User: How does a nanobody grip a site where exposed strands mix charged and hydrophobic side chains, with acidic loops alongside? The target is UPF0201 protein HXX80_00190 from a Nitrososphaerales archaeon.

Target sequence: MKVKPLNLPLTILIEAVVNPSEDSDKVKIAIQNLVEPVKPDFSQEDRMLKASTKEEKSLYHIYEQLRAKQTLAVARRILLEHTTGDGTWLIFNKQAAFVGVVNICEDERESPLGPIMLTIKSPYIGKFIDWLAPS

Starting nanobody: EVQLLESGGGLVQPGGSLRLSCAASGRLSRITSIAWFRQAPGKERELVSEIFGVDVITYADSVKGRFTISRDNSKNTLYLQMNSLKPEDTAVYYCNAIRYFSRIALDYWGQGTLVTVSS

Predicted structure:
Amino acid sequence: MKVKPLNLPLTILIEAVVNPSEDSDKVKIAIQNLVEPVKPDFSQEDRMLKASTKEEKSLYHIYEQLRAKQTLAVARRILLEHTTGDGTWLIFNKQAAFVGVVNICEDERESPLGPIMLTIKSPYIGKFIDWLAPS
Amino acid sequence: EVQLLESGGGLVQPGGSLRLSCAASGRLSRITSIAWFRQAPGKERELVSEIFGVDVITYADSVKGRFTISRDNSKNTLYLQMNSLKPEDTAVYYCNAIRYFSRIALDYWGQGTLVTVSS
């Protein structure tokens, strides 16, 4: 499926907890799988792995998976519910992401070692939601 | 929960400088966005500057080039360096922290610190 570009200002933050039992490199792989082909710079503090990017291409895999799995309505509801100011967020199953699967969670407990959190900020957040998860 | 305490406000002449600090009692590394807002008498509260995520910084047009936001995670403190101050910068300045992930306890505000710029 070909992604129609949004071409609006976006900032994307990706975060995940790295539990003591986890390999931080594997958590990085899980995040990278969600945002491929973008390779963000990671930082880690207080067992929280963080990466950010302004590249909309980081959302293209998610864009395609929402359509392929026909989960647009669920994603749209969650994005609207999570909107605060110019931002919104989604969470994803961390273990699914490690094997390249986009699996949106409604609750953090659906990801046994904590989720991957993706936060999007834009002055055009409503247009972003319409682009990612149209009604 | 995060508690925020501002300091560093005061009276300063036009062209002068002040440095505001915001000490946090919670972990700033867990916060999605941390910011300075200000409210002048009779006006609505407005964004002055924000750090989103790790290093994405924005400034209101009225303060660009004069104000610098920064944070020190080891001291759990947010700063606002204010240079070339003007009378229109007179306001109560508030520290704000937002965590988008948790909806109910996401929006934390300090008590504010008064900055007066007067000749």
């Amino acid at each position: 499926m070909k992604v129609k570009p949004l071409n609006l200002p976006l900032t994307i933050l990706i975060e995940a907890v790295v539990n003591p039992s986890e390999d931080s490199d594997k958590v990085k792989i899980a995040i990278q799988n969600l945002v491929e082909p973008v390779k963000p710079d990671f930082s880690q503090e207080d067992r929280m792995l963080k990466a950010s990017t302004k590249e909309e291409k980081s959302l293209y895999h998610i864009y395609e998976q929402l359509r392929a799995k026909q989960t647009l309505a669920v994603a749209r509801r969650i994005l609207l519910e999570h909107t605060t100011g110019d931002g919104t967020w989604l969470i994803f199953n961390k273990q699914a992401a490690f094997v390249g699967v986009v699996n949106i969670c409604e609750d953090e407990r659906e990801s046994p070692l904590g989720p991957i959190m993706l936060t999007i900020k834009s002055p055009y957040i409503g247009k972003f939601i319409d682009w990612l998860a149209p009604s | 929960e995060v508690q925020l305490l501002e300091s560093g406000g005061g009276l300063v002449q036009p062209g002068g400088s002040l440095r505001l600090s915001c000490a946090a009692s919670g972990r700033l590394s867990r916060i999605t966005s941390i910011a300075w807002f200000r409210q002048a008498p009779g006006k609505e509260r407005e964004l002055v500057s924000e750090i989103f995520g790790v290093d994405v910084i924005t400034y209101a047009d009225s303060v660009k080039g004069r104000f610098t936001i920064s944070r020190d995670n080891s001291k759990n403190t947010l700063y606002l360096q204010m240079n070339s101050l003007k009378p229109e910068d007179t306001a109560v300045y508030y520290c704000n922290a937002i965590r988008y992930f948790s909806r109910i306890a996401l929006d934390y505000w300090g008590q504010g610190t008064l900055v007066t710029v007067s000749s």

Model: Burying a polar group costs it its water, so a binder has to offer replacement partners while fitting the nonpolar surface nearby. Every structure and binding verdict here comes from computation, not experiment. Numbering is sequential along each chain, without an antibody scheme. The starting design, whose placement on the target is uncertain, is the first incumbent, meaning the best design so far.

User: What does F101A do in the binder's CDR3?

Model: Predicted affinity falls. Alanine removes an aromatic ring that might supply packing surface, but neither version docks reliably, so no lost contact can be named. The incumbent stays.

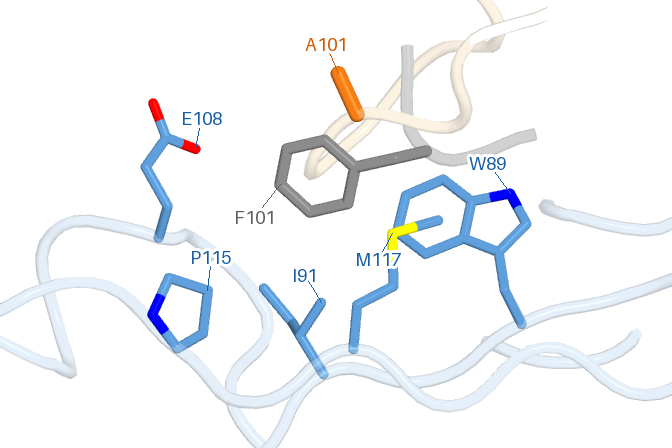
F101A near target Trp89, Ile91, Glu108 and Met117, with the old side chain gray, the new one orange and target residues blue. Here and below, any dashes link polar atoms that lie close in one sampled model; the text goes by what most predictions agree on, which may be fewer bonds.

User: And S29P, in CDR1?

Model: The modelled interaction gets weaker, and the edit is dropped. Proline removes both a hydroxyl and a backbone NH while restricting the loop's shape. Any of these could matter, but the placement remains too uncertain to say.

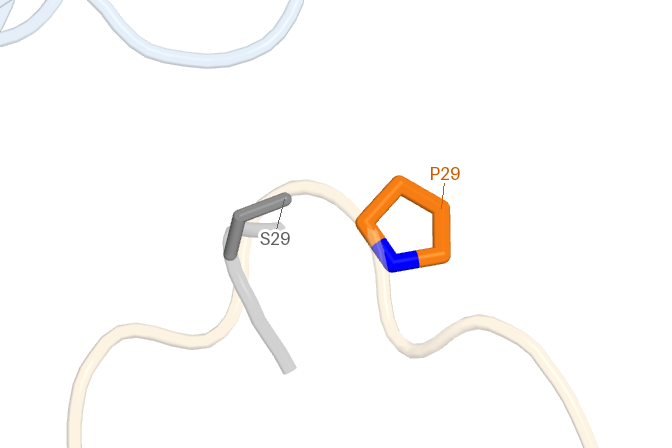
S29P, with the old binder laid onto the new pose and no target residue close enough to draw.

User: What about F101L, which keeps a sizeable hydrophobic side chain?

Model: This mutant lowers predicted affinity, again without a dependable binding position. Neither alanine nor leucine replaces the binder's Phe101, which suggests that its size or flat ring matters beyond simple hydrophobicity. Phenylalanine stays.

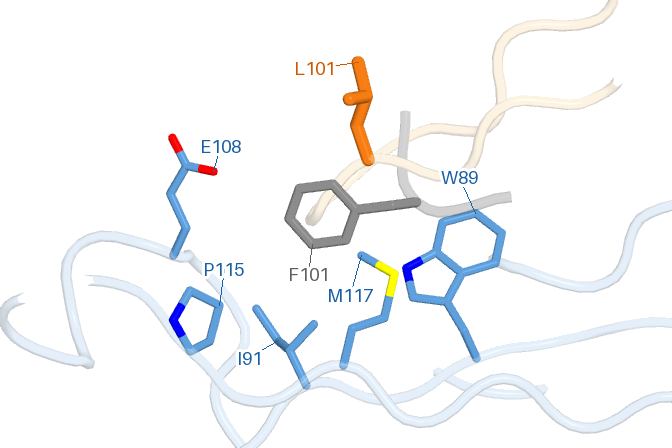
F101L near target Trp89, Ile91, Glu108 and Met117.

User: How does V56F fare in CDR2?

Model: Predicted affinity is essentially unchanged. Trading a small hydrophobic side chain for a large one leaves the docking unresolved, with no sign that the ring finds a useful partner. The incumbent holds.

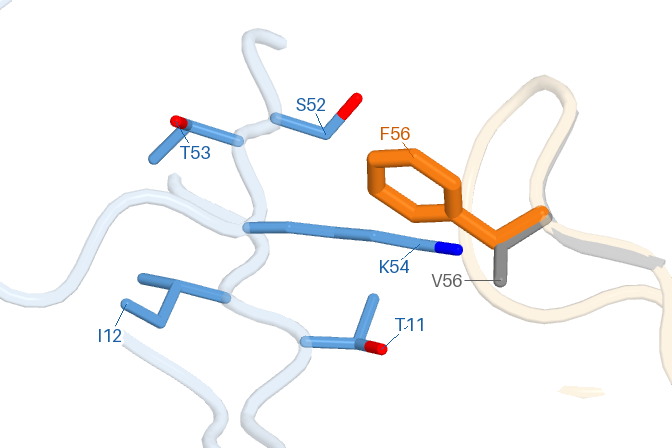
V56F near target Thr11, Ser52 and Lys54.

User: What happens with F52I and G53D together, also in CDR2?

Model: The pair weakens the modelled interaction and is discarded. One edit removes a ring, and the other puts a charge where glycine allowed backbone freedom. With no trustworthy structure and no separate mutants, their effects can't be untangled.

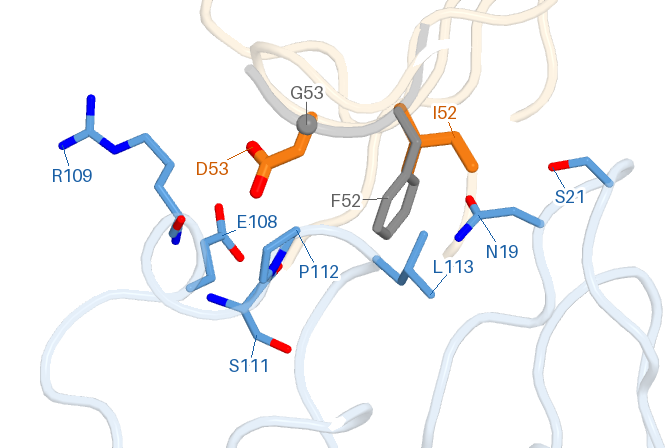
F52I and G53D near target Asn19, Glu108 and Arg109, with the old binder laid onto the new pose.

User: And V56D, back in the same loop?

Model: Predicted affinity rises, and the nanobody now takes up a well-defined position. Its Asp56 hydrogen-bonds to and rests against target Thr11, and forms a salt bridge with target Lys54. A hydroxyl and an amine are natural partners for a carboxylate, which plausibly explains why aspartate helps where phenylalanine does not. This mutant becomes the incumbent.

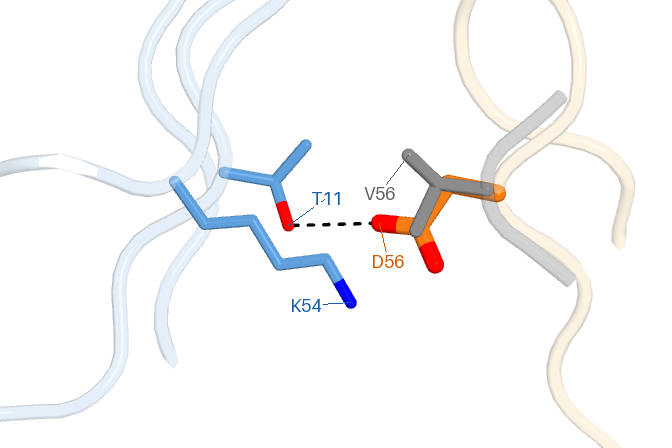
V56D with target Thr11 and Lys54.

User: What comes of adding S29Y in CDR1 and Y100N in CDR3?

Model: The modelled interaction gets much weaker. In the incumbent, Ser29 touches target Asp46, while Tyr100 lies against target Trp89, Met117 and Thr119. Enlarging the first and shrinking the second leaves no reliable docking, and this mutant alone can't show which is responsible. The pair is set aside.

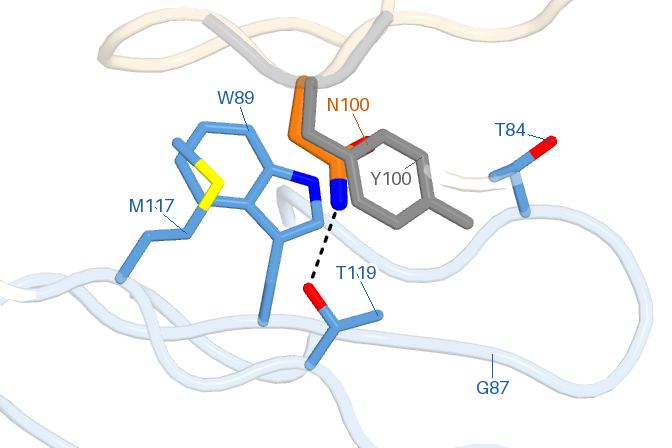
The Y100N edit near target Trp89, Met117 and Thr119.

User: How about S29T with S102Q, in CDR1 and CDR3?

Model: Predicted affinity falls, so both serines stay. The incumbent's Ser29 meets target Asp46, and its Ser102 sits against target Glu108, with backbone-mediated hydrogen bonds to target His82 and Trp89. The mutant's placement becomes uncertain. Both replacements are polar but larger, so crowding is possible at either position.

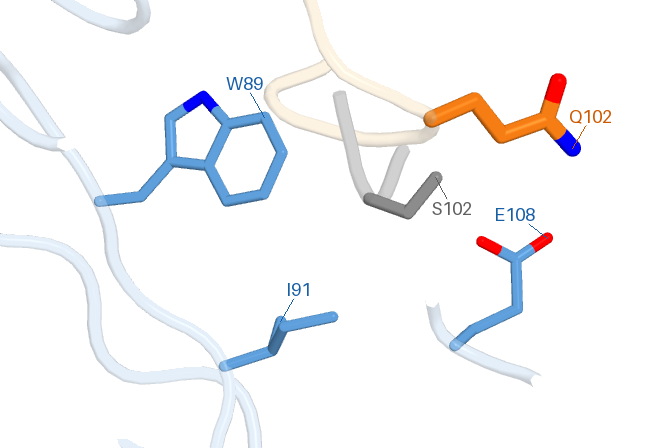
The S102Q edit near target Trp89, Ile91 and Glu108.

User: What does S29Y do by itself?

Model: It brings a large fall in predicted affinity and is rejected. Where the binder's serine fits against target Asp46, tyrosine leaves the complex without a settled arrangement, perhaps because the ring needs too much room. This edit alone could therefore account for the result of its pairing with Y100N.

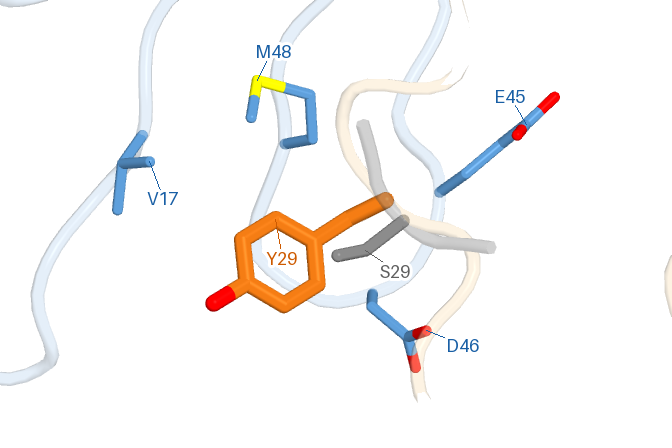
S29Y near target Val17, Glu45, Asp46 and Met48.

User: And E50I, in the binder's CDR2?

Model: The modelled interaction weakens sharply. The binder's Glu50 forms a salt bridge with target Lys121, which isoleucine cannot do, and the mutant no longer docks convincingly. That charge pair probably helps position the nanobody, so glutamate stays.

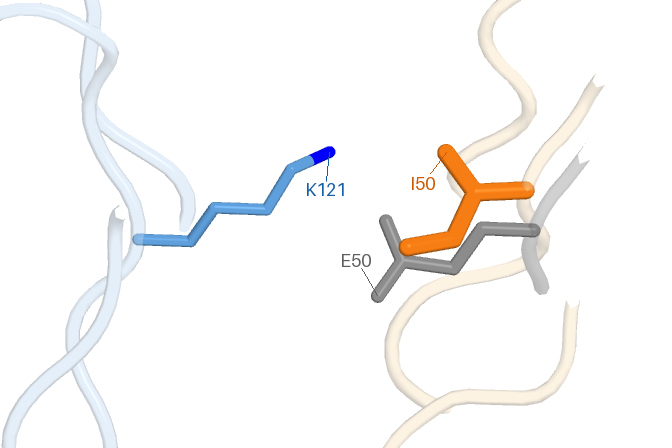
E50I with target Lys121.

User: What about V54I in CDR2, combined with Y100N?

Model: Together they make the modelled interaction stronger. The binder's Val54 touches only target Lys50, whereas Ile54 also reaches Ser43 and Ala51. Its Asn100 keeps tyrosine's packing against target Trp89 and Met117, and now hydrogen-bonds to Thr119. Elsewhere, binder Ile31 gains a backbone hydrogen bond with target Lys50, and framework Asn73 meets target Glu45.

An extra carbon seems to extend the packing, while an amide suits the threonine hydroxyl, but neither edit can take the credit alone. Both enter the incumbent.

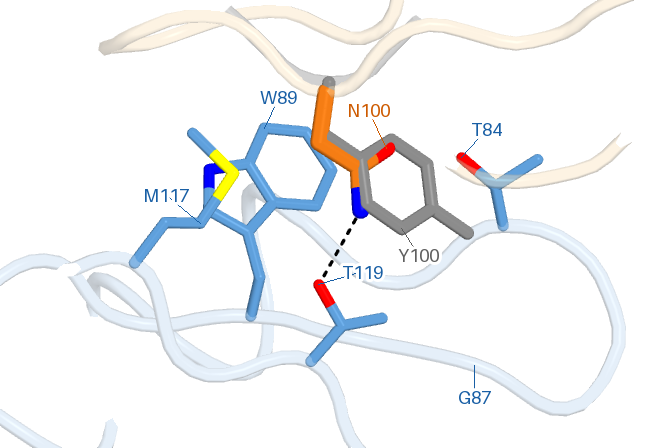
The Y100N edit with target Trp89, Met117 and Thr119.

User: How does T32N fare in CDR1?

Model: Predicted affinity drops steeply. The binder's Thr32 only grazes target Leu13, Glu15 and Thr119, yet asparagine there leaves the docking unreliable. Such light contacts don't explain the size of the loss, though threonine's compact, branched shape may support the loop. It is retained.

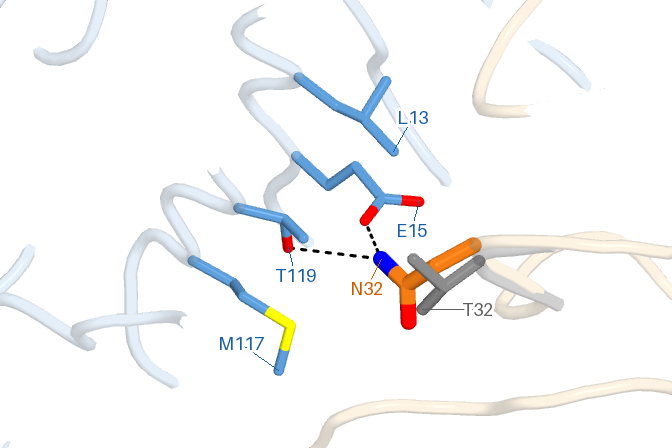
T32N near target Leu13, Glu15, Met117 and Thr119.

User: And its neighbour, with I31M?

Model: The modelled interaction gets much stronger, making this the incumbent. The binder's Met31 has the same backbone hydrogen bond with target Lys50 as isoleucine, so the differences lie elsewhere. Binder Thr32 gains a hydrogen bond to target Glu15, and binder Ser102 gains one to target Glu108. Meanwhile, binder Asp56 loses its packing on target Thr11 and its salt bridge with Lys54, and binder Asn100 no longer packs against target Met117.

Flexible methionine, unbranched near the backbone, may let the loops settle differently, but its own contact doesn't explain the gain.

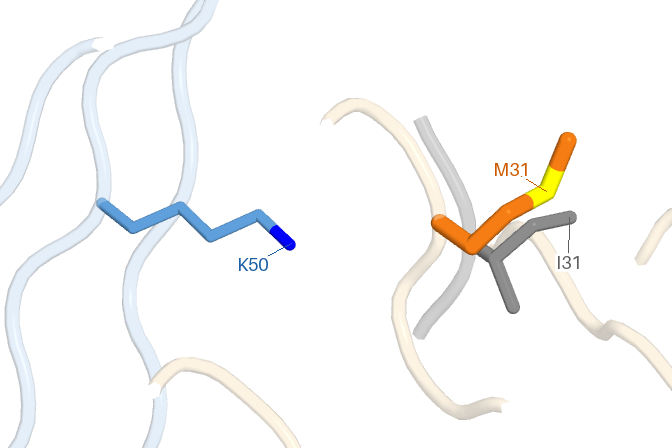
I31M with target Lys50.

User: What does S29Y do on this incumbent?

Model: Predicted affinity plunges. The binder's Ser29 now lies against target Glu45, hydrogen-bonds to Asp46 and has a backbone hydrogen bond with Lys50. Tyrosine leaves no dependable placement, presumably because its hydroxyl sits on a bulky ring, too far out to stand in for serine's. The incumbent holds.

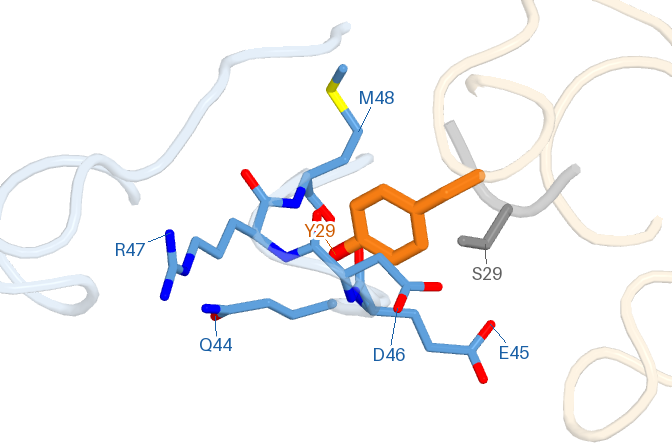
S29Y near target Glu45, Asp46 and Met48, with the mutant laid onto the earlier design's pose.

User: And S29Y together with R27K, both in CDR1?

Model: The result is a far weaker modelled interaction, and neither edit is kept. The binder's Arg27 packs and forms a salt bridge with target Asp46, but Lys27 makes no lasting contact despite having the same charge. Binder Tyr29 touches target Glu45, Asp46 and Met48 and keeps the backbone bond with Lys50, yet lacks serine's hydrogen bond to Asp46. Binder Thr32 also loses its bond to target Glu15, and binder Ser102 its bond to the backbone of target Glu108.

Tyrosine can evidently fit here, but its packing seems a poor exchange for those polar links. Since S29Y is costly alone, the share due to R27K is unknown.

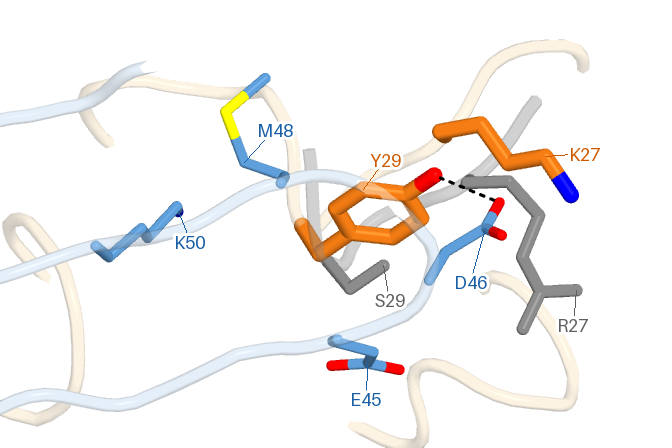
S29Y and R27K with target Glu45, Asp46, Met48 and Lys50.

User: What about A105Y, in CDR3?

Model: Predicted affinity falls a long way. The binder's Ala105 just brushes target Trp89, and tyrosine finds no stable partner. Binder Asp56 regains its packing on target Thr11 and salt bridge with Lys54, and binder Phe101 picks up target Glu15. However, binder Arg30 loses target Met48, while binder Thr32 loses both its hydrogen bond to target Glu15 and its packing on Thr119. The added bulk appears to shift the interface, so alanine stays.

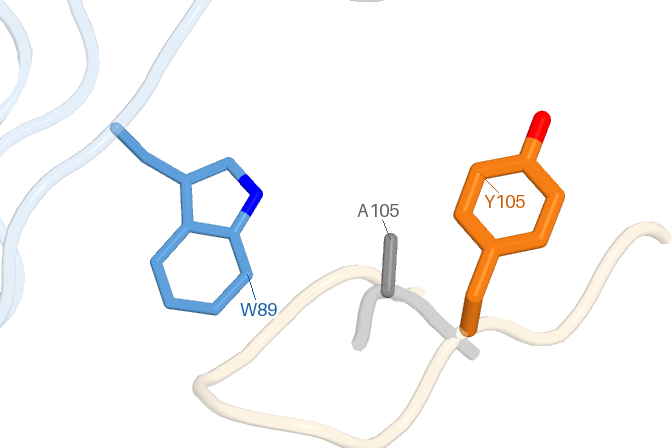
A105Y near target Trp89.

User: Which design comes out best overall?

Model: The one carrying I31M, V54I, V56D and Y100N. Its predicted affinity is far above the starting design's, and its interface is modelled with confidence.

Final sequence: EVQLLESGGGLVQPGGSLRLSCAASGRLSRMTSIAWFRQAPGKERELVSEIFGIDDITYADSVKGRFTISRDNSKNTLYLQMNSLKPEDTAVYYCNAIRNFSRIALDYWGQGTLVTVSS

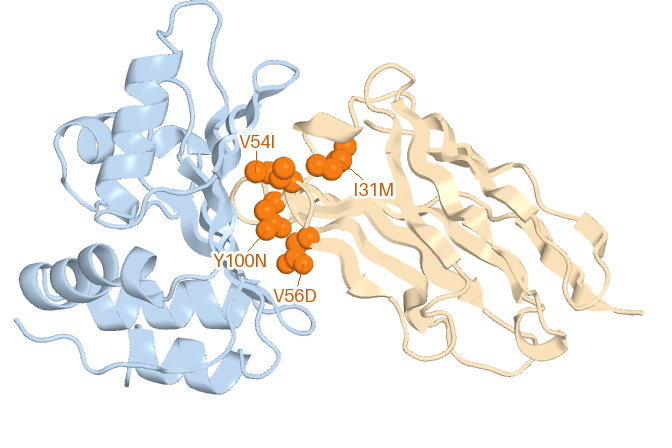
The whole final complex, with the target pale blue, the binder pale orange and side chains that differ from the start as orange spheres.

User: So what does this target want from a binder?

Model: The predictions favor well-placed polar partners around a patch of hydrophobic packing. In CDR1, that means Arg27, Arg30 and a small Ser29 engaging target Asp46, flexible Met31 with its backbone bond to target Lys50, and Thr32 bonding to target Glu15.

In CDR2, they favor acidic Glu50 opposite target Lys121 and Asp56 bonding to target Thr11. The salt bridge from Asp56 seems dispensable, since the best design lacks it. Binder Phe52 covers target Thr11, Leu13, Thr119 and Lys121, while binder Ile54 packs against target Ser43, Lys50 and Ala51.

In CDR3, the favored design has Asn100 against target Trp89 and Thr119, aromatic Phe101 and small, polar Ser102 at target Glu108, and Arg103 paired with target Asp107. Support for binder Arg30 and Arg103 comes only from modelled contacts, and Arg27, Phe52, Ile54, Asn100 and Ser102 are never edited alone.

The predictions argue against tyrosine at binder positions 29 and 105, proline at 29, asparagine at 32, a hydrophobic replacement for Glu50, and shrinking Phe101. Near this target's charged groups, they generally favor preserving hydrogen bonds over adding bulk.